User: A helix leucine, contacted by three light-chain side chains at once, marks the site I'm studying. The target is a Chloroflexota response regulator with a CheY-like receiver domain and an HTH DNA-binding domain, though this sequence may cover only one domain. The binder is an antibody Fv.

Target: MKMIRVLIADDHALVRESVRAILANEGDIEIVATAGNGQEAIDLTASHHPDVVVMDISMPKMDGIHATEIIHSKQESTGIVILSMHVNAALIQQALRMGARGYVLKRQVTDELPKAIRAAYLGDVFLSSAIPASYLPR

Starting design: VH: EVQLVQSGAEVKKPGSSVKVSCKASGGSFRKYSISWVRQAPGQGLEWMGAILPVNGTTNYAQKFQGRVTITADESTSTAYMELSSLRSEDTAVYYCARGNGGLPSLKYWGQGTLVTVSS VL: NFMLTQPHSVSESPGKTVTISCTRSSGERLFLYIQWYQQRPGSAPTTVIYESSKRLSGVPDRFSGSIDSSSNSASLTISGLKTEDEADYYCQSADVDRLELIFGGGTKLTVL

The two are predicted to dock like this:
Amino acid sequence: MKMIRVLIADDHALVRESVRAILANEGDIEIVATAGNGQEAIDLTASHHPDVVVMDISMPKMDGIHATEIIHSKQESTGIVILSMHVNAALIQQALRMGARGYVLKRQVTDELPKAIRAAYLGDVFLSSAIPASYLPR
Amino acid sequence: EVQLVQSGAEVKKPGSSVKVSCKASGGSFRKYSISWVRQAPGQGLEWMGAILPVNGTTNYAQKFQGRVTITADESTSTAYMELSSLRSEDTAVYYCARGNGGLPSLKYWGQGTLVTVSS
Amino acid sequence: NFMLTQPHSVSESPGKTVTISCTRSSGERLFLYIQWYQQRPGSAPTTVIYESSKRLSGVPDRFSGSIDSSSNSASLTISGLKTEDEADYYCQSADVDRLELIFGGGTKLTVL
């Protein structure tokens, strides 16, 4: 069975455990590390070489967009899926410009996160269904 | 300039295996996926699978699962595709192509390797 | 599984414009990224367009790609046709459910 290797970055332990529970039923996805902040996400990506990083955008100290840019610049192969509470065109467009391949709203995470991980693994782009296609960069 | 150079043509008997090499130069080998795509005579392109050298993750098309093995050697910047239990319908030109990490774009292509399966 | 459907062949005169379509048969995924490859007779494919509309370095700007989400389709447009553009053209997308890359059947372009 193929195993997409995933790193989860979120500063809330409860969110990390919720994501772990959602992904536990997916036979092709394995969580290989978890990070509590953006710097840890960068360091653990460099050491674990995950296929996909699930990145909370709202982490204190170093935000997920900045961490996304750094990870993408060091390893373009790593897919990055943003988790966020917000539908904001400027933020979504910025995330995509910085190298994110997914933007998933936290309220839709149960249904959409596995699909977003698989799309990012393949190098495609996934946006939550509540996000208008017009928010994509041209 | 990224270049992918493949091993030479091969003639194989049914039931045997073939291993085609793809040597990359002109860029980082470990950061980018290497895909294998084949094209039977007069036919279209068919994706077989890929490997990401930095972590060894492989992904095989369902059609080839169980018959194809893709490997990478970072020390020589070379990817390999081995296809077992060959049949006459496996006669094709086999291409390697470098992606953009996990991206679906196949930006750079090797010259192709003709594999002929006949008795 | 879904298919990418292309016209089998198209033809047009030098200097004119041609558009090659690529239509996704069905599916639930957003149709966001399409790649286009050119294959001249006897040669390996080369990449023309990636990420639906971006040209690979060295590709003339008379080649362009676009997406029409309402019809779940993509297009490769070649303006100012030259005889050297005569080739087979393939579109390609990702099948997220199968974790596979999927090619269209190919379009033979003849420049008369």

How should I read your answers?

Reply: As predictions: all structures and binding effects here are computed, not measured. Numbering runs sequentially along each chain. Each step is compared with the baseline, the best design so far.

User: Heavy-chain Gly101, in CDR-H3, grazes target Glu76 and Ser77. Does G101R improve binding, or is it a liability?

Reply: Neither; it's predicted to be neutral, so the baseline stays. The arginine rests against target His72 but lies near the like-charged target Arg101, and heavy-chain Gly102 loses its backbone hydrogen bond to target Ser77. Gains and costs may cancel.

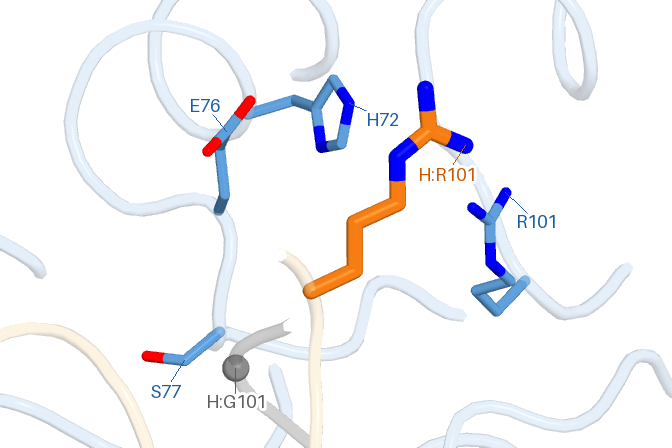
Heavy-chain G101R near target His72, Glu76, Ser77 and Arg101, with the old residue gray, the new one orange and target residues blue. Each close-up shows one of several predicted models, with close polar atoms joined by dashes; only those that persist from model to model count as bonds in the text.

User: Heavy-chain Asn59, in CDR-H2, lies against target Lys2 and Tyr121. Assess whether N59E damages binding.

Reply: It does; predicted binding suffers badly, and asparagine stays. An acid near a lysine looks attractive, but the variant has no reliable pose, so contacts can't explain the loss.

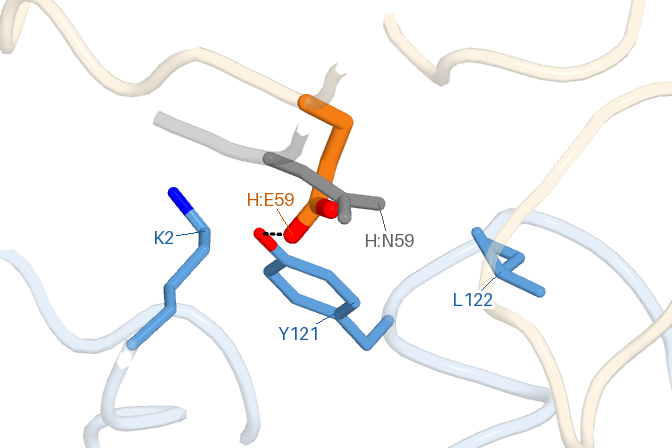
Heavy-chain N59E with target Lys2, Tyr121 and Leu122.

User: Heavy-chain Lys31, in CDR-H1, touches target Gln75 and hydrogen-bonds to target Lys74 and Ser77. I'm deciding whether to order K31Y. Does it bind better or worse than the baseline?

Reply: Neither, it's predicted to be about the same, so lysine stays. Tyrosine only brushes target His49, Gln75 and Ser77. A new salt bridge between light-chain Glu51 and target Arg101 may help offset the lost hydrogen bonds.

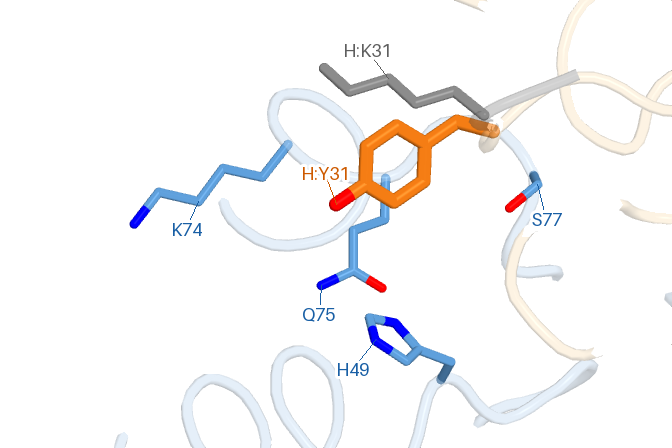
Heavy-chain K31Y with target His49, Lys74, Gln75 and Ser77.

User: Return to heavy-chain Gly101 and its faint contact with target Glu76 and Ser77. Evaluate G101T: better binder, worse binder, or equivalent?

Reply: Equivalent in the model, and not adopted. Threonine hardly reaches target Glu76 and Arg101. Heavy-chain Pro104 gains contact with target Leu122 while heavy-chain Lys31 and Gly102 each lose a hydrogen bond, which suggests a trade with no net benefit.

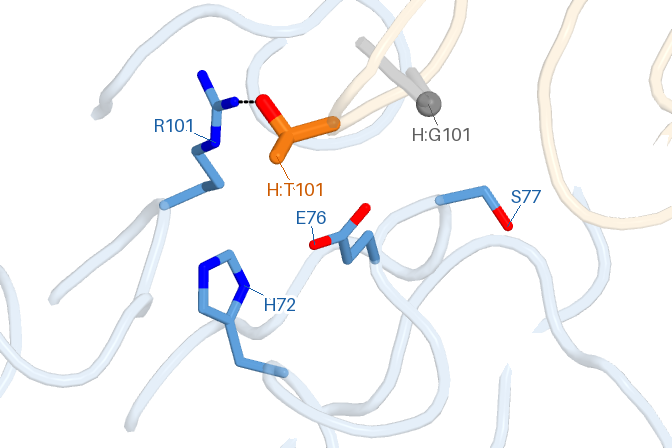
Heavy-chain G101T with target His72, Glu76, Ser77 and Arg101.

User: Heavy-chain Val54, in CDR-H2, sits against target His49. Is V54I likely to make the binder stickier?

Reply: Yes, it's predicted to be stickier, and V54I joins the baseline. Isoleucine keeps the His49 contact, and its extra carbon may fit the ring more snugly. Light-chain Leu30 and Leu99 also gain contacts with target Phe126 and Lys2, respectively, so the benefit may not be purely local.

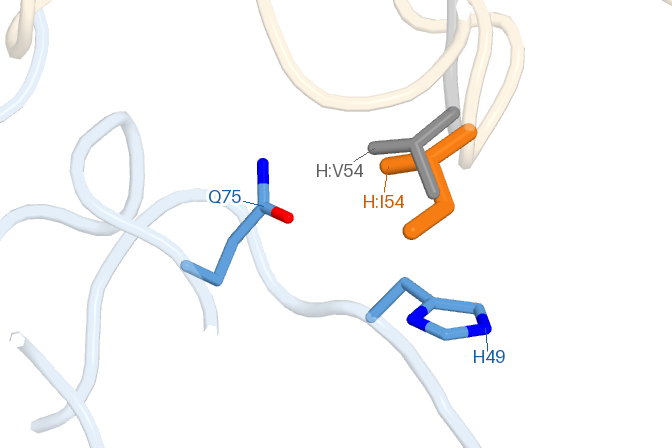
Heavy-chain V54I with target His49 and Gln75.

User: Heavy-chain Thr57, in CDR-H2, hydrogen-bonds to target Asp51 and nestles against it and target Tyr121. Does T57L improve binding, or is it a liability?

Reply: It's a major predicted liability, so threonine stays. No dependable pose emerges. Leucine has no hydroxyl, so it probably deprives the aspartate of a hydrogen-bond partner.

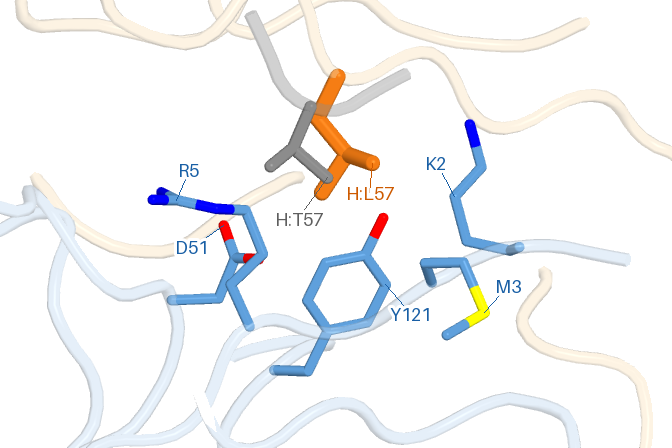
Heavy-chain T57L with target Lys2, Arg5, Asp51 and Tyr121.

User: Heavy-chain Gly101 skims target Glu76 and Ser77. Light-chain Glu28, in CDR-L1, forms a salt bridge with target Lys115, and light-chain Leu99, in CDR-L3, contacts target Lys2, Ile4, Arg118 and Tyr121. Assess whether heavy-chain G101R with light-chain E28Q and L99Q damages binding.

Reply: It does; computed binding falls sharply, and none is kept. The pose is uncertain. Neutralizing a salt-bridge partner and making a well-packed leucine polar could both hurt, but this step can't apportion the blame.

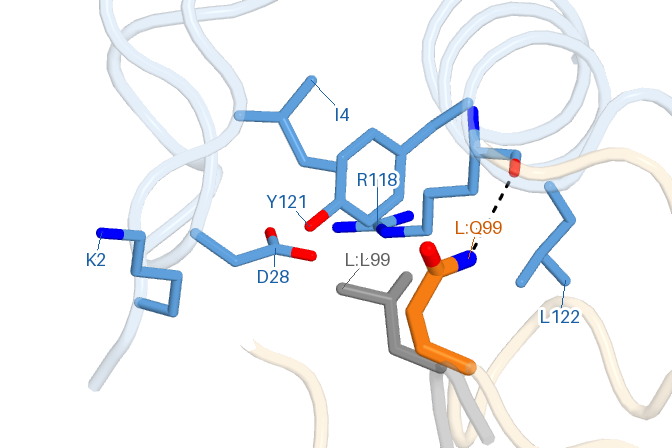
Light-chain L99Q with target Lys2, Ile4, Asp28, Arg118, Tyr121 and Leu122.

User: I'm considering ordering heavy-chain T57F, replacing the threonine that bonds to target Asp51 and touches target Tyr121. Does it bind better or worse than the baseline?

Reply: Worse; predicted binding drops steeply, and the baseline holds. There is no trustworthy pose to inspect, but phenylalanine, like leucine, can't donate a side-chain hydrogen bond to Asp51, which may be the shared problem.

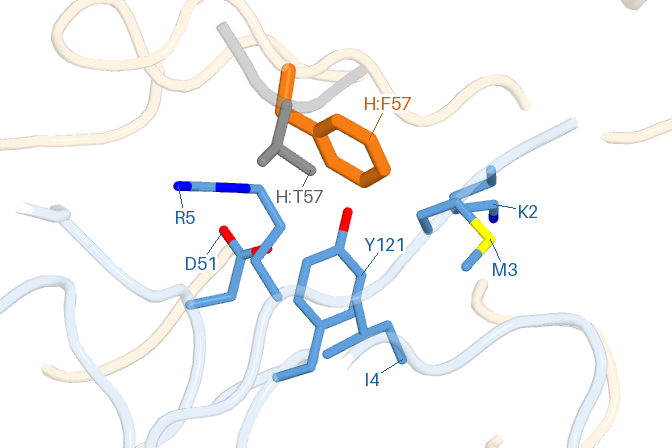
Heavy-chain T57F with target Lys2, Arg5, Asp51 and Tyr121.

User: In light-chain CDR-L3, Ala94 rests on target Leu122, Asp95 grazes that leucine, and Arg98 just reaches target Lys2. Evaluate A94R, D95Y and R98S together: better binder, worse binder, or equivalent?

Reply: A much worse binder by prediction, so all three are dropped. The variant can't be placed with confidence. Arginine might crowd Leu122 where alanine fits, though either of the other edits could be responsible.

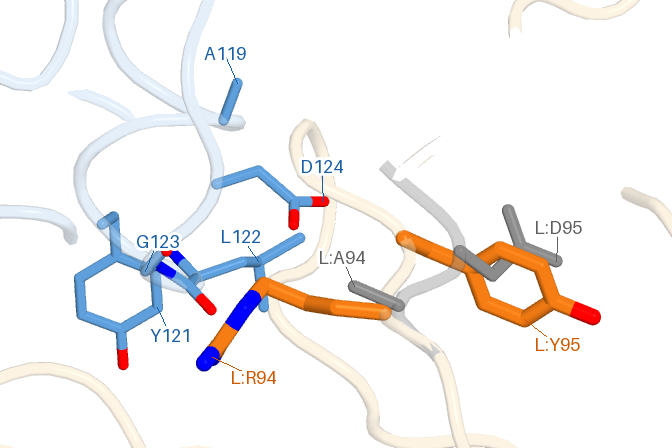
Light-chain A94R and D95Y, laid onto the earlier design's pose, with target Ala119, Tyr121, Leu122 and Asp124.

User: On the heavy chain, Thr57 bonds to target Asp51, Asn59 contacts target Lys2 and Tyr121, and Pro104, in CDR-H3, touches target Gly123. Are T57H, N59V and P104V together likely to make the binder stickier?

Reply: No, it's expected to be less sticky, and the baseline is unchanged. Histidine keeps a hydrogen bond to Asp51, and heavy-chain Leu103 and Val104 gain backbone bonds with target Leu122. However, heavy-chain Val59 scarcely meets Tyr121, heavy-chain Lys31 and Asn55 each lose a hydrogen bond, and light-chain Ala94 loses its Leu122 contact. The losses seem to outweigh the gains, with no single edit isolated.

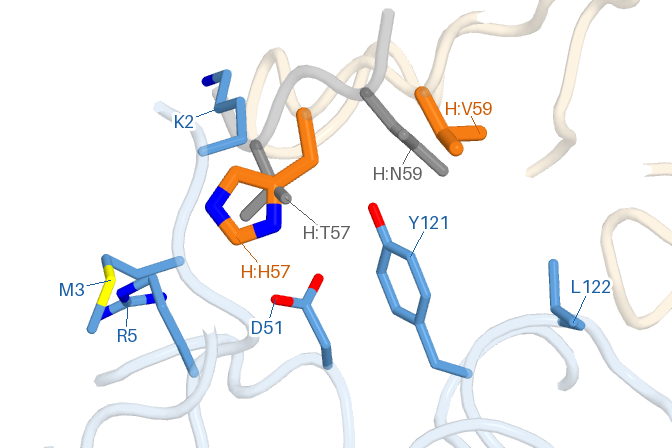
Heavy-chain T57H and N59V with target Lys2, Arg5, Asp51, Tyr121 and Leu122.

User: Light-chain Glu51, in CDR-L2, has no consistent target contact in the baseline. Does E51F improve binding, or is it a liability?

Reply: It's a severe liability in the model, so glutamate stays. No reliable pose results, and the baseline's contacts don't explain why. Since this glutamate pairs with target Arg101 in the heavy-chain K31Y variant, its charge may matter.

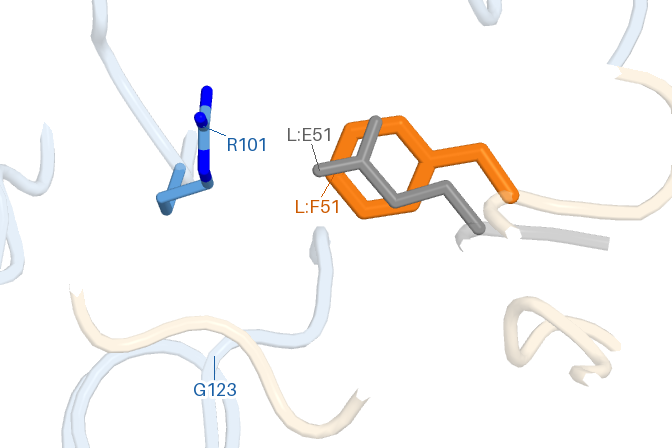
Light-chain E51F with target Arg101 and Gly123.

User: In CDR-L1, light-chain Phe31 lies against target Leu127, Ala133 and Leu136, and light-chain Leu32 brushes target Asp124. Heavy-chain Gly101 still grazes target Glu76 and Ser77. Assess whether heavy-chain G101R with light-chain F31Y and L32H damages binding.

Reply: It doesn't; predicted binding improves, and all three enter the baseline. The histidine hydrogen-bonds to Asp124, while the tyrosine contacts target Val125, Leu127 and Leu136. The arginine meets target His72 and bonds to the backbone of target Gly99, despite target Arg101 nearby. G101R alone is neutral in the starting design, so the light-chain pair plausibly contributes, perhaps by giving the aspartate a polar partner, but neither of those edits is tested separately.

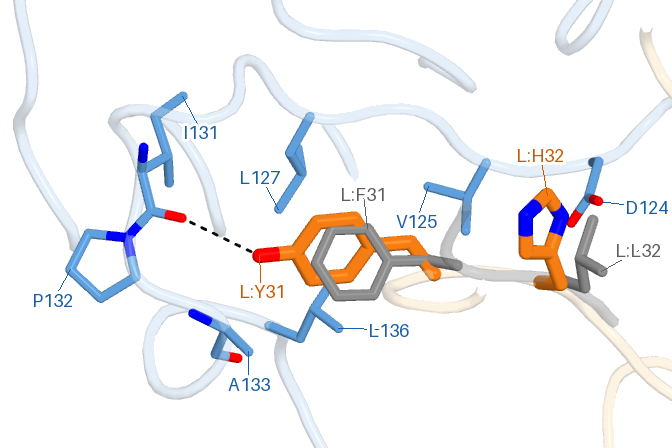
Light-chain F31Y and L32H with target Asp124, Val125, Leu127, Ala133 and Leu136.

User: Heavy-chain Ile54 leans on target His49. Before I order I54D, does it bind better or worse than the baseline?

Reply: Far worse, as modelled, so isoleucine stays. The aspartate finds no lasting contact and the pose shifts. Heavy-chain Arg101 gains a salt bridge to target Asp51, but heavy-chain Lys31 and Tyr32 lose their hydrogen bonds to target Lys74, Ser77 and Glu76. Nonpolar packing against His49, which valine and isoleucine both supply, probably helps hold the antibody in place.

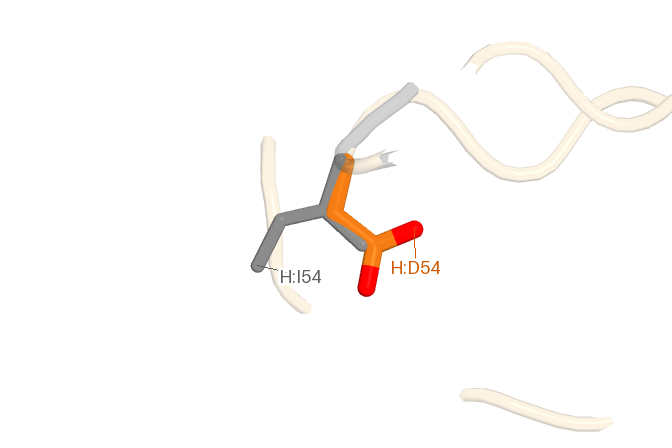
Heavy-chain I54D, with the earlier binder laid onto the variant's pose and no target residue near enough to draw.

User: Heavy-chain Thr57 still touches and hydrogen-bonds to target Asp51. Evaluate T57I: better binder, worse binder, or equivalent?

Reply: A far worse binder in the prediction, and not kept. Isoleucine contacts target Lys2 instead, in a shifted pose where CDR-L1 gains contacts and CDR-H1 loses hydrogen bonds. Isoleucine preserves threonine's branching, so the missing hydroxyl is the likely cause.

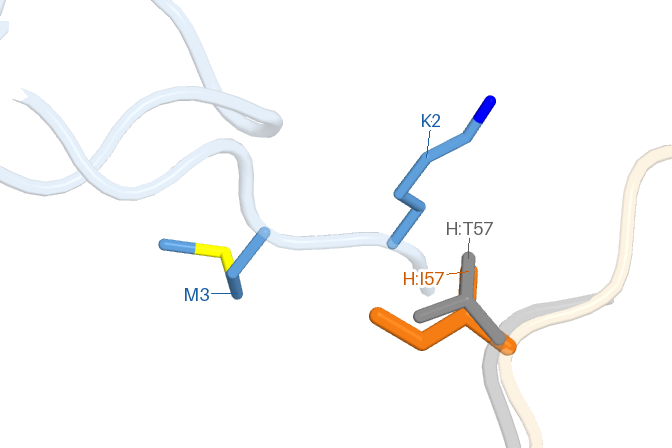
Heavy-chain T57I near target Lys2 and Met3, with the earlier binder laid onto the variant's pose.

User: Heavy-chain Pro104 now rests against target Leu122 and Gly123. Is P104A likely to make the binder stickier?

Reply: Yes, it's computed to be stickier, and P104A is kept. Alanine still touches Leu122, and both it and heavy-chain Leu103 form backbone hydrogen bonds with that residue. Heavy-chain Asn59 also gains a bond to target Tyr121. Proline lacks a backbone NH, so replacing it probably permits the pairing, which also appears with valine at this position.

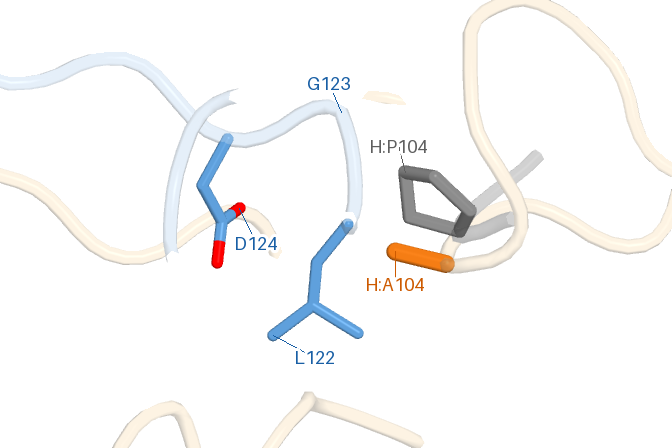
Heavy-chain P104A with target Leu122, Gly123 and Asp124.

User: Which design ranks best overall?

Reply: The one carrying heavy-chain V54I, G101R and P104A with light-chain F31Y and L32H. Its predicted binding is far better than the starting design's, and its interface is modelled with confidence.

Final design: VH: EVQLVQSGAEVKKPGSSVKVSCKASGGSFRKYSISWVRQAPGQGLEWMGAILPINGTTNYAQKFQGRVTITADESTSTAYMELSSLRSEDTAVYYCARGNRGLASLKYWGQGTLVTVSS VL: NFMLTQPHSVSESPGKTVTISCTRSSGERLYHYIQWYQQRPGSAPTTVIYESSKRLSGVPDRFSGSIDSSSNSASLTISGLKTEDEADYYCQSADVDRLELIFGGGTKLTVL

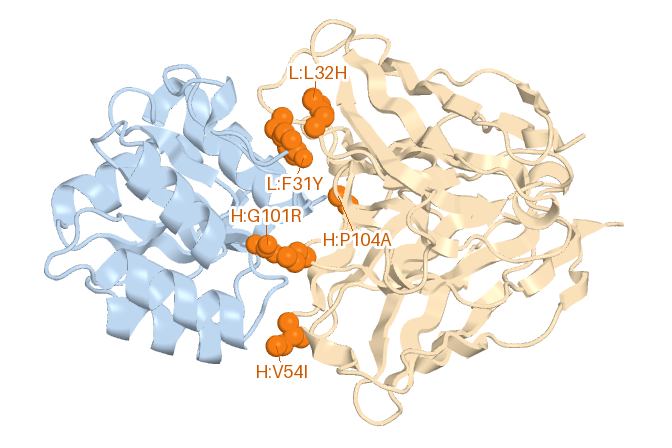
The whole final complex, with the target pale blue, the binder pale orange and side chains that differ from the start as orange spheres.

User: What does this target want from a binder?

Reply: The predictions favor hydrogen-bond donors at target Asp51, supplied by heavy-chain Asn55 and Thr57. Beside them, they favor nonpolar heavy-chain Ile54 against target His49 and neutral, polar heavy-chain Asn59 at target Lys2 and Tyr121. Heavy-chain Lys31, Tyr32 and Arg101 cover the target stretch from His72 to Ser77, where heavy-chain positions 31 and 101 tolerate some variation.

Around target Leu122, they favor nonpolar packing from light-chain Ala94, Val96 and Leu99, plus a free backbone NH at heavy-chain position 104. Light-chain Glu51 offers an acid to target Arg101, while light-chain Tyr31 and Tyr33 lay aromatic rings against target Leu136 and Val125, respectively.

They disfavor nonpolar replacements for heavy-chain Thr57, acids at heavy-chain positions 54 and 59, and phenylalanine at light-chain position 51. Polar or bulky replacements in the nonpolar CDR-L3 patch also look risky, though that evidence comes only from combined edits.